# An antibody Fv against an Enterococcus 4'-phosphopantetheinyl transferase domain-containing protein

Target sequence: MMDEAIIILKEQVGITTQETDWGFESVTAEREELDPTIIKVTNTDLPKLVLTHLYLYVEQESGKDFVVYFITDTTSSCEYTRGILVEGKLHWYSYGESHD

Starting Fv, heavy-chain and light-chain variable domains: VH: EVQLQESGPSLVKPSQTLSLTCSVTGDSSRRYLGSWIRKFPGNKLEYMGYIRITGRTFYHPSLKSRISITRDTSKNQYYLQLNSVTTEDTATYYCARDNFEYWGQGTSVTVSS VL: DIVLTQSPATLSVTPGDSVSLSCRASQSVEYFLHWYQQKSHESPRLLIKYAGQLASGIPSRFSGSGSGTDFTLSINSVETEDFGMYFCQQSITSSLTFGGGTKLEIK

This is the structural model for those sequences.
């Protein structure tokens, strides 16, 4: 998932990074606790519990925050959505695919 | 490599606000989820809340009216405020990071007249 | 809140013994159950994450098993540095909770 965050940032924003440039966290959350910006663009009903995987890159010269997020089920086998927040605003998003 | 250090007063009077600082070293340029946990006399651990890398917070419902967690990423620090303390808030307070892989040393706080 | 009940409260053993510590949840936490060690005057130390994954730098004599409501921490051949408190902790909800702990002490 770190490798995907690096690829997504490069492809969608044009910034090349290394693994050591990133902060990461993965936290179980109830869907009512999610950032409303992410919820608004989710095209599927989320289950009550999800894993929220957040990857943070802070650009040194500008101080800009780039967050790549992944929202999955609690097993990380089904991804519902992914996207990029730039300074807390949604820049890009995509819907994941379900896996059985 | 990553080190956390709690700092703040060791004695606070009832009804006052407890303010603690968690300083992070060894990776000073990154933002991470920051958590506060406390250990009461008798070895009971209580999760207090977190601040996510996005700046969003969660507070344990039992503390929600009294707690505030904030951060200053330029200083690589995050903060705990606990309002209206009583003697029942006497505990050792820990900061933790990265889903509790890194813990501070803990700071003992006594609430007493 | 999800209550985590640890048993026994105290376990007295001789170095070299193998032991199992129990953690039972009041409702299913799936595999979102973690184990910590805390020695006197030290901070907690993550041992096991997600029921059975050994944390970085933890000796292989530690292992975890279980899912749902019943979890076990096993220590194969206890060493003198293993004495102290052991806590389980669930993360299936944002209202994270810890168990009451098991004290592992020398017999």
């Amino acid at each position: 998932m770190m490798d995907e965050a690096i690829i997504i940032l490069k492809e969608q924003v044009g910034i090349t990074t290394q693994e050591t440039d990133w902060g990461f966290e993965s936290v179980t959350a109830e869907r009512e606790e999610l950032d409303p910006t992410i919820i608004k663009v989710t095209n599927t009903d989320l289950p009550k519990l999800v894993l929220t995987h957040l990857y943070l890159y802070v650009e040194q010269e500008s101080g800009k925050d780039f967050v790549v997020y992944f929202i999955t089920d609690t097993t990380s086998s089904c991804e519902y959505t992914r996207g990029i927040l730039v300074e807390g605003k949604l820049h890009w998003y995509s819907y994941g695919e379900s896996h059985d | 490599e990553v080190q956390l250090q709690e700092s703040g007063p060791s004695l606070v009077k009832p009804s006052q606000t407890l303010s603690l600082t968690c300083s992070v070293t060894g990776d000073s340029s990154r933002r991470y989820l920051g958590s506060w946990i406390r250990k009461f006399p008798g070895n009971k651990l209580e999760y207090m809340g977190y601040i996510r890398i996005t700046g969003r917070t969660f507070y344990h419902p039992s503390l929600k009216s009294r707690i505030s967690i904030t951060r200053d990423t330029s200083k690589n620090q995050y903060y705990l405020q606990l309002n209206s303390v009583t003697t029942e808030d006497t505990a050792t307070y820990y900061c933790a990071r990265d889903n509790f892989e890194y813990w501070g040393q803990g700071t003992s706080v006594t609430v007493s007249s | 809140d999800i209550v985590l009940t640890q048993s026994p409260a105290t376990l007295s053993v001789t170095p070299g013994d193998s032991v199992s510590l129990s953690c039972r949840a009041s409702q299913s936490v799936e595999y979102f159950l973690h184990w910590y060690q805390q020695k006197s005057h030290e901070s907690p130390r993550l041992l096991i994450k997600y029921a059975g994954q050994l944390a970085s730098g933890i000796p292989s004599r530690f292992s975890g098993s279980g899912s749902g409501t019943d979890f076990t921490l096993s220590i194969n051949s206890v060493e003198t540095e293993d004495f102290g408190m052991y806590f389980c902790q669930q993360s299936i909800t944002s209202s994270l909770t810890f168990g009451g702990g098991t004290k592992l002490e020398i017999k």

Residues are numbered sequentially along each chain, without an antibody numbering scheme. Every structure and outcome here is computed, and none has been tested experimentally.

The site is mostly β-strand, bordered by loops and short helical stretches. It combines hydrophobic target residues, including V27, L49, L51, L54 and L56, with the acidic E25, E30, E33, D35 and D65. In the starting model, CDR-H1 and CDR-H2 gather around target E25 and reach out to D65 and D35. The light chain meets target T28, E33, L49, L51, T74 and T75. Each design is built on the best one so far, the incumbent, and compared with it.

## Heavy-chain I53→T

In the prediction, heavy-chain I53→T appears to compromise binding. The CDR-H2 isoleucine lies against target E25, L54 and L56, and its backbone hydrogen-bonds to E25. With threonine, the Fv has no reliable placement on the target. Threonine keeps the β-branch but is shorter and more polar, so it probably covers the two leucines less well. The starting design remains the incumbent.

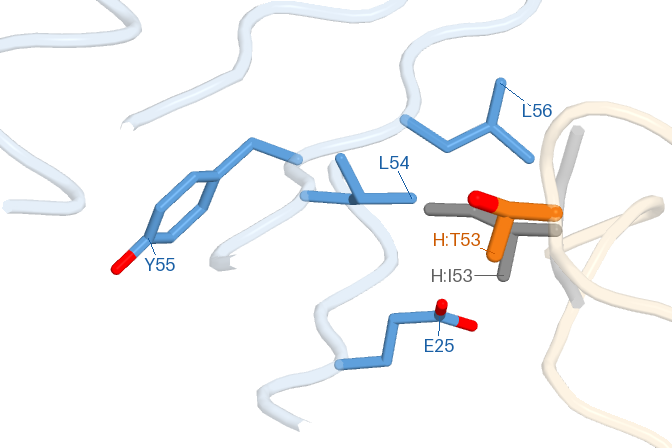
Heavy-chain I53→T beside target E25, L54, Y55 and L56, with the old side chain gray, the new one orange and target residues blue, as in all close-ups. Here and below, any dashes link polar atoms that lie close in one sampled model; the text goes by what most predictions agree on, which may be fewer bonds.

## Heavy-chain Y32→M

With heavy-chain Y32→M, the Fv is predicted to bind more loosely. The CDR-H1 tyrosine rests on target G23, whereas methionine only grazes G23, F24 and E25. Contacts also disappear elsewhere: heavy-chain R31 with target D65, heavy-chain Y50 with target V27, and light-chain E30 with target T74. A flat ring may settle over the glycine and steady the loop better than a flexible chain can. Tyrosine stays.

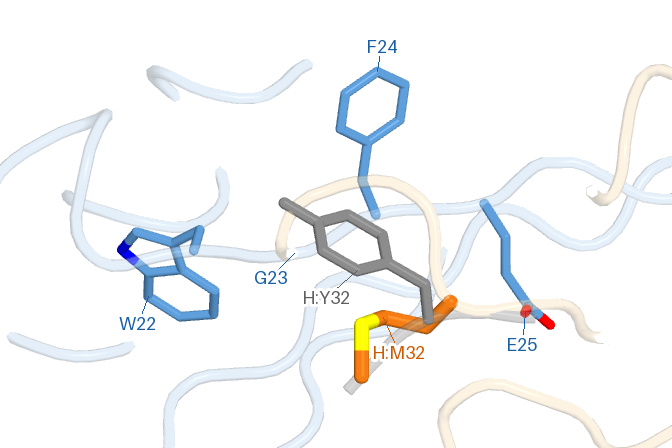
Heavy-chain Y32→M near target W22, G23, F24 and E25.

## Heavy-chain R52→P/T54→V

The swaps heavy-chain R52→P/T54→V loosen the modelled grip greatly. In CDR-H2, R52 forms a salt bridge with target E25, hydrogen-bonds to the side chain and backbone of target T52, and leans on V27 and L54. Heavy-chain T54 only brushes target L54 and V67. The variant finds no dependable pose. Proline cannot donate hydrogen bonds and may distort the loop, but its effect cannot be separated from the valine's. Both are dropped.

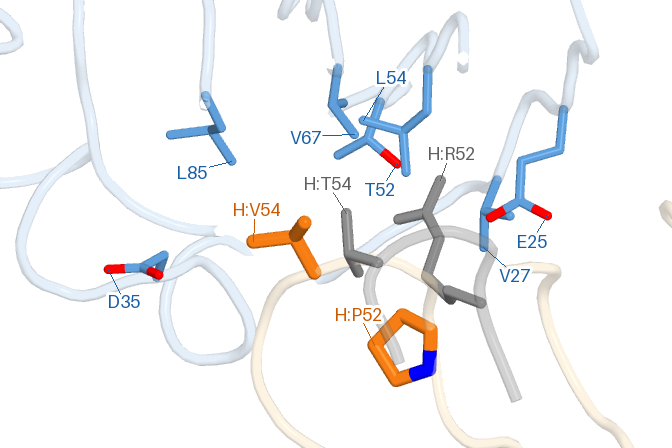
Heavy-chain R52→P/T54→V among target E25, V27, D35, T52, L54, V67 and L85.

## Heavy-chain R52→Y

For heavy-chain R52→Y, predicted binding moves sharply downward. The arginine's contacts with target E25, V27, T52 and L54 give way to a complex too uncertain to interpret. Tyrosine removes the charge and puts a broad, rigid ring where a flexible chain lay, and either change could matter. The incumbent stands.

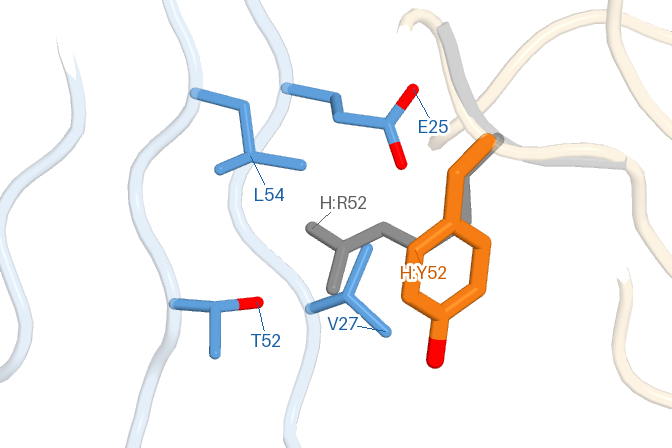
Heavy-chain R52→Y beside target E25, V27, T52 and L54.

## Heavy-chain R31→V/light-chain E30→D

According to the model, heavy-chain R31→V/light-chain E30→D appears to weaken binding. In CDR-H1, the arginine's salt bridge with target D65 is replaced by a valine that just skims target G23 and L56. In CDR-L1, the glutamate hydrogen-bonds to target T74, while aspartate holds no lasting contact. Both swaps shorten a side chain, so lost reach is a plausible cause, though the share of each is unknown. Neither is kept.

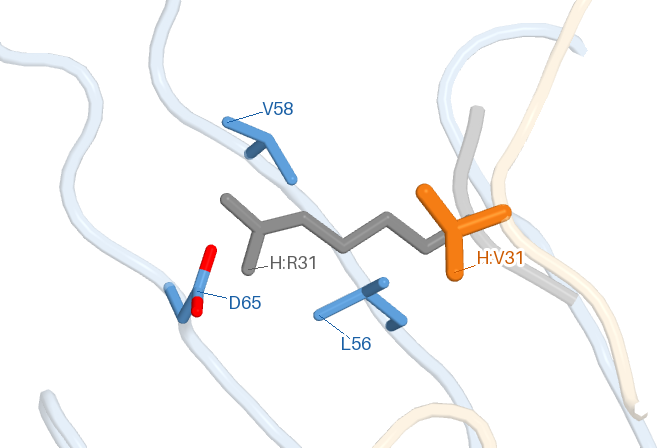
Heavy-chain R31→V near target L56, V58 and D65.

## Heavy-chain L33→K/D98→L

An Fv carrying heavy-chain L33→K/D98→L is expected to bind far more loosely. In CDR-H1, L33 presses against target E25 and hydrogen-bonds to it through its backbone. In CDR-H3, D98 has no persistent target contact. The pair leaves the model without a credible pose. Lysine beside a glutamate looks attractive, but burying its charge may be costly, and the new leucine could crowd the neighbouring loops. Either swap may be responsible, and both are discarded.

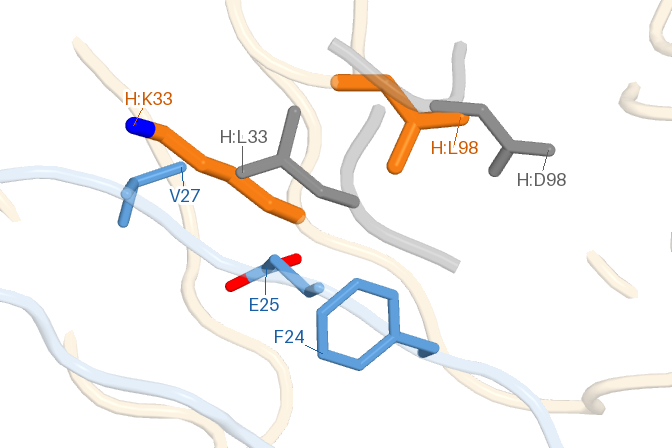
Heavy-chain L33→K/D98→L near target F24, E25 and V27.

## Heavy-chain Y50→F/I53→R

Changing the Fv by heavy-chain Y50→F/I53→R greatly loosens its computed hold. Y50 sits on target V27, and I53 covers target E25, L54 and L56. The variant cannot be placed with confidence. Phenylalanine removes only a hydroxyl, while arginine brings a long, charged chain to a hydrophobic patch. Given the threonine result, position 53 is the likelier cause, although this design does not isolate it. The incumbent is unchanged.

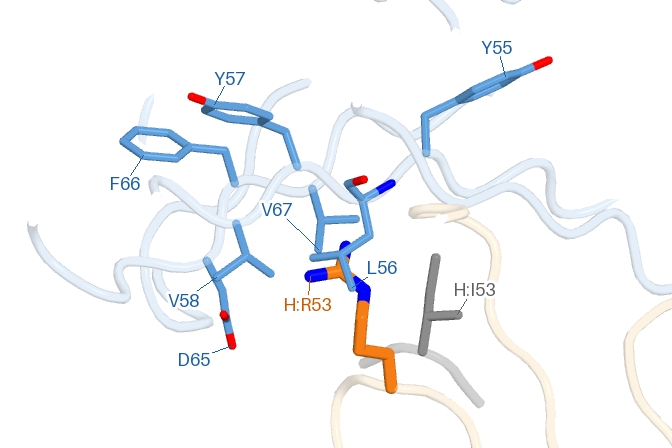
Heavy-chain I53→R, laid onto the earlier design's pose, near target Y55, L56, Y57, V58, D65, F66 and V67.

## Heavy-chain R52→H

With heavy-chain R52→H, the direction of predicted binding is steeply downward. No trustworthy pose emerges to replace the arginine's network around target E25 and T52. Histidine is polar, but it is mostly uncharged and, like proline and tyrosine, contains a ring. The space between target E25, V27 and L54 may suit rings poorly. Arginine is retained.

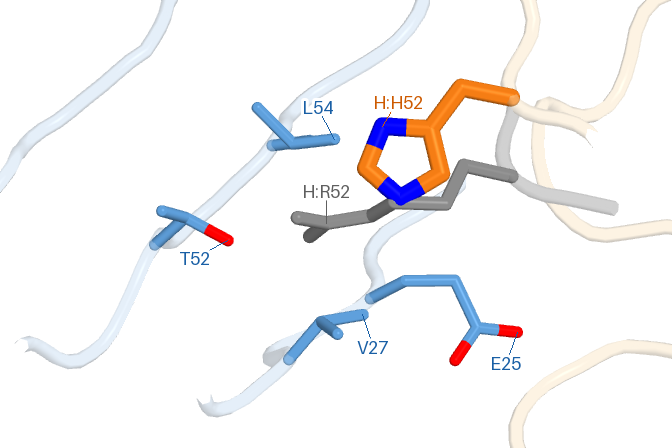
Heavy-chain R52→H beside target E25, V27, T52 and L54.

## Light-chain T93→R

In the calculation, light-chain T93→R appears to boost binding. The CDR-L3 threonine has no steady partner on the target. Arginine reaches target E30, forms a salt bridge with it, and lies against both E30 and L49. The swap probably helps because it puts an idle position to use, matching a charged tip to the acid and an aliphatic stem to the leucine. This design becomes the incumbent.

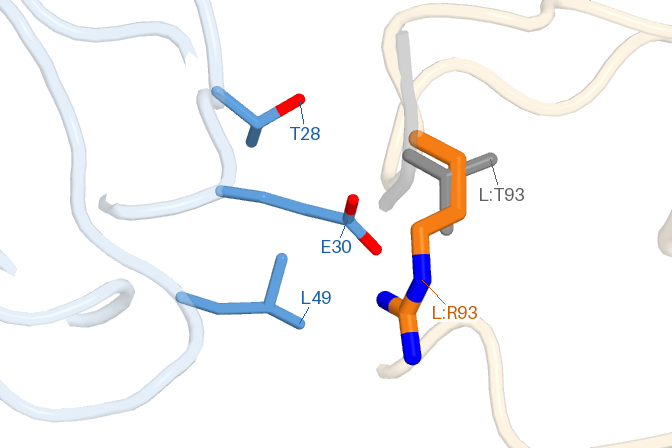
Light-chain T93→R near target T28, E30 and L49.

## Heavy-chain R52→S/light-chain I92→L

With heavy-chain R52→S/light-chain I92→L, the Fv is predicted to bind more tightly. Serine trades the arginine's salt bridge and its contacts with target V27, T52 and L54 for a hydrogen bond to target E25. In CDR-L3, leucine rests on target L49 as isoleucine does, though the backbone hydrogen bond to target T28 is not seen in this model.

The contacts alone do not explain the gain, and neither swap can take the credit. Still, heavy-chain position 52 evidently can do without a positive charge, at least in this background. A small hydrogen-bonding residue may fit where the rings do not. Both swaps join light-chain R93 in the incumbent.

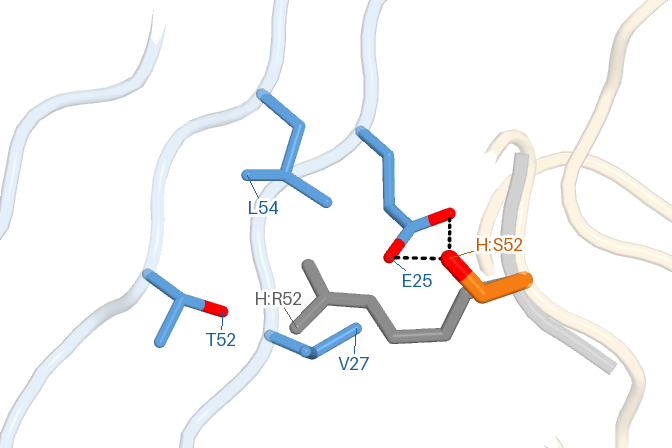
Heavy-chain R52→S beside target E25, V27, T52 and L54.

## Heavy-chain R31→L

Heavy-chain R31→L leaves the modelled grip about as it was. In the incumbent, the arginine lies across target L56 and V58 and pairs with D65. Leucine keeps only the L56 contact. Hydrophobic contact with that leucine may therefore be enough to offset losing the salt bridge. With no clear gain, arginine stays.

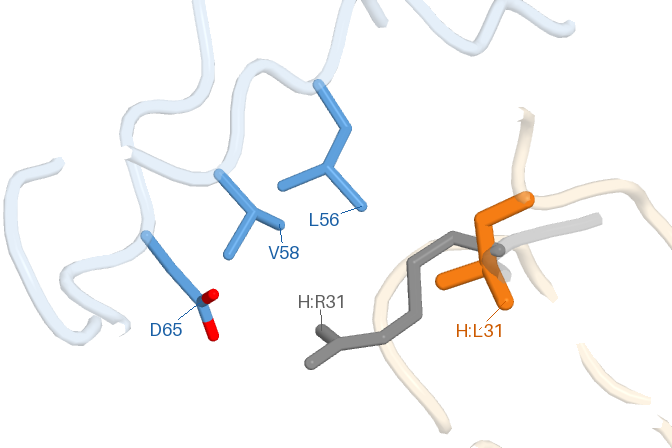
Heavy-chain R31→L near target L56, V58 and D65.

## Heavy-chain R31→S

For heavy-chain R31→S, computed binding goes down. Serine gives up the hold on target L56, V58 and D65, making only glancing contact with G23 and L56. Light-chain Y31 also loses its hydrogen bond to the backbone of target T74. Taken with the leucine and valine designs, this suggests that heavy-chain position 31 needs length more than charge. The swap is set aside.

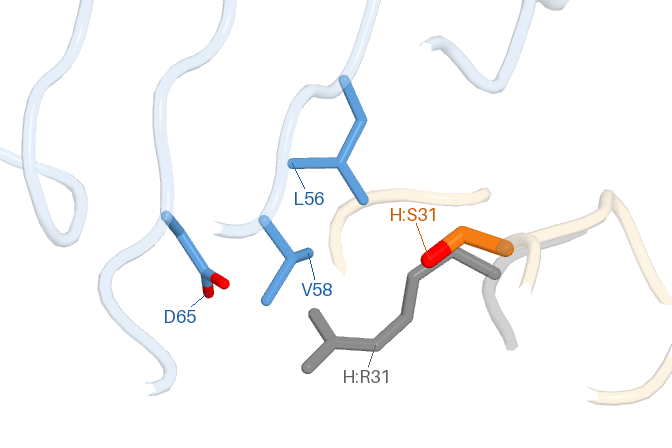
Heavy-chain R31→S near target L56, V58 and D65.

## Heavy-chain D98→G

By prediction, heavy-chain D98→G appears to strengthen binding. The aspartate only brushes target F24, and glycine makes no stable contact, but CDR-H1 rearranges. Heavy-chain R30 takes over from R31 in lying on target L56 and pairing with D65, while R31 now hydrogen-bonds to the backbone of target T20. Removing the side chain may give the loops room to settle, which would also fit the poor showing of the design with leucine here. Shedding a negative charge near an acidic surface could help too. Glycine enters the incumbent.

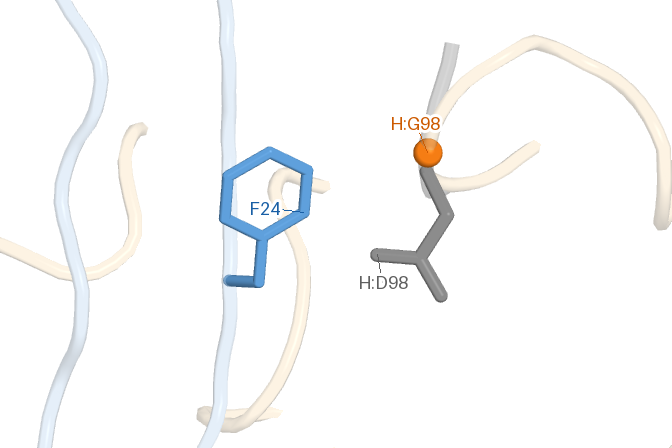
Heavy-chain D98→G near target F24.

## Heavy-chain Y32→A/light-chain S94→K

With heavy-chain Y32→A/light-chain S94→K, the Fv is expected to bind much more loosely. The tyrosine, by now only grazing target F24, becomes an alanine with no regular contact. In CDR-L3, lysine replaces the serine's hydrogen bond to target E33 with a salt bridge and presses on target T28 and A29.

The pose shifts, however. Heavy-chain R30 loses target L56 and D65, and heavy-chain R31 leaves the T20 backbone and returns to D65. The tyrosine may support CDR-H1, as the methionine design hints, or the lysine may push the Fv out of position. The new salt bridge does not rescue the pair, and neither swap is kept.

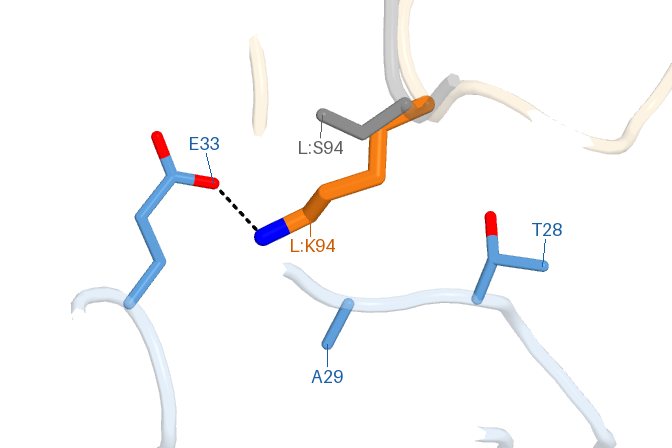
Light-chain S94→K near target T28, A29 and E33.

## Light-chain S95→P

Light-chain S95→P keeps the predicted hold essentially the same. Neither residue engages the target steadily from this CDR-L3 position. Heavy-chain Y32 settles onto target F24, while light-chain S94 loses its hydrogen bond to target E33, and the two changes may roughly cancel. The incumbent keeps serine.

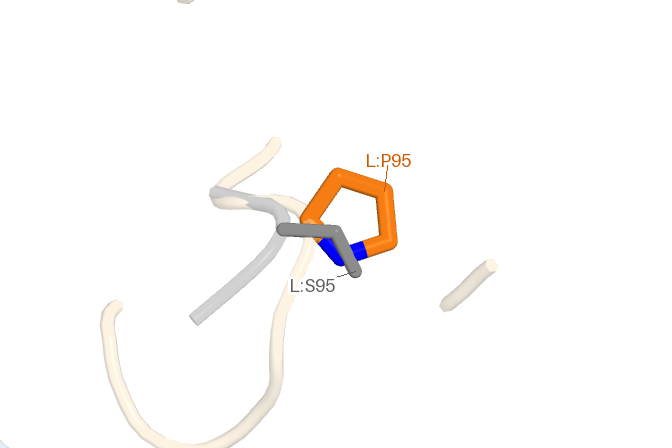
Light-chain S95→P, with no target residue close enough to be drawn.

## The resulting design and what the target wants

The best design carries heavy-chain R52→S/D98→G and light-chain I92→L/T93→R. It is predicted to bind far better than the start, with a confidently modelled interface.

Final Fv: VH: EVQLQESGPSLVKPSQTLSLTCSVTGDSSRRYLGSWIRKFPGNKLEYMGYISITGRTFYHPSLKSRISITRDTSKNQYYLQLNSVTTEDTATYYCARGNFEYWGQGTSVTVSS VL: DIVLTQSPATLSVTPGDSVSLSCRASQSVEYFLHWYQQKSHESPRLLIKYAGQLASGIPSRFSGSGSGTDFTLSINSVETEDFGMYFCQQSLRSSLTFGGGTKLEIK

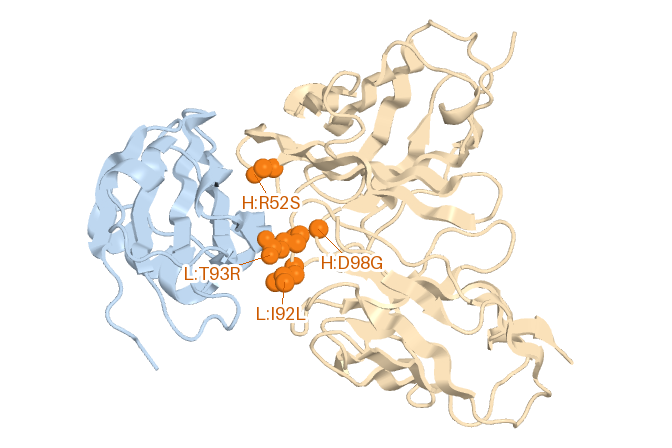
The whole final complex, with the target pale blue, the Fv pale orange and the side chains that differ from the start shown as orange spheres.

The predictions favor a hydrophobic centre with polar contacts around it. Heavy-chain I53 supplies that centre, covering target F24, E25, L54, Y55 and L56, while its backbone and heavy-chain S52 hydrogen-bond to target E25. In CDR-H1, long side chains suit the site: R30 reaches target L56 and D65, and R31 bonds to the backbone of target T20, D21 and W22. Heavy-chain R56 meets target E33 and D35. The models also prefer tyrosine at heavy-chain 32 and glycine at 98, probably for their effects on the loops.

On the light chain, the predictions favor arginine at 93 to pair with target E30, though it also sits close to the like-charged target K48. Light-chain L92 and F32 cover target L49 and L51. Hydrogen bonds tie light-chain S91 and L92 to target T28, light-chain S94 to target E33, and light-chain E30 and Y31 to target T74. Several of these positions are never varied alone, so their individual importance is uncertain.

The models argue against rings at heavy-chain 52, polar or charged residues at 53, short side chains at 31 and removal of the ring at 32. Positive charge is no general recipe, despite the acidic surface. It is favored where a free position can reach an acid without disturbing the rest of the interface.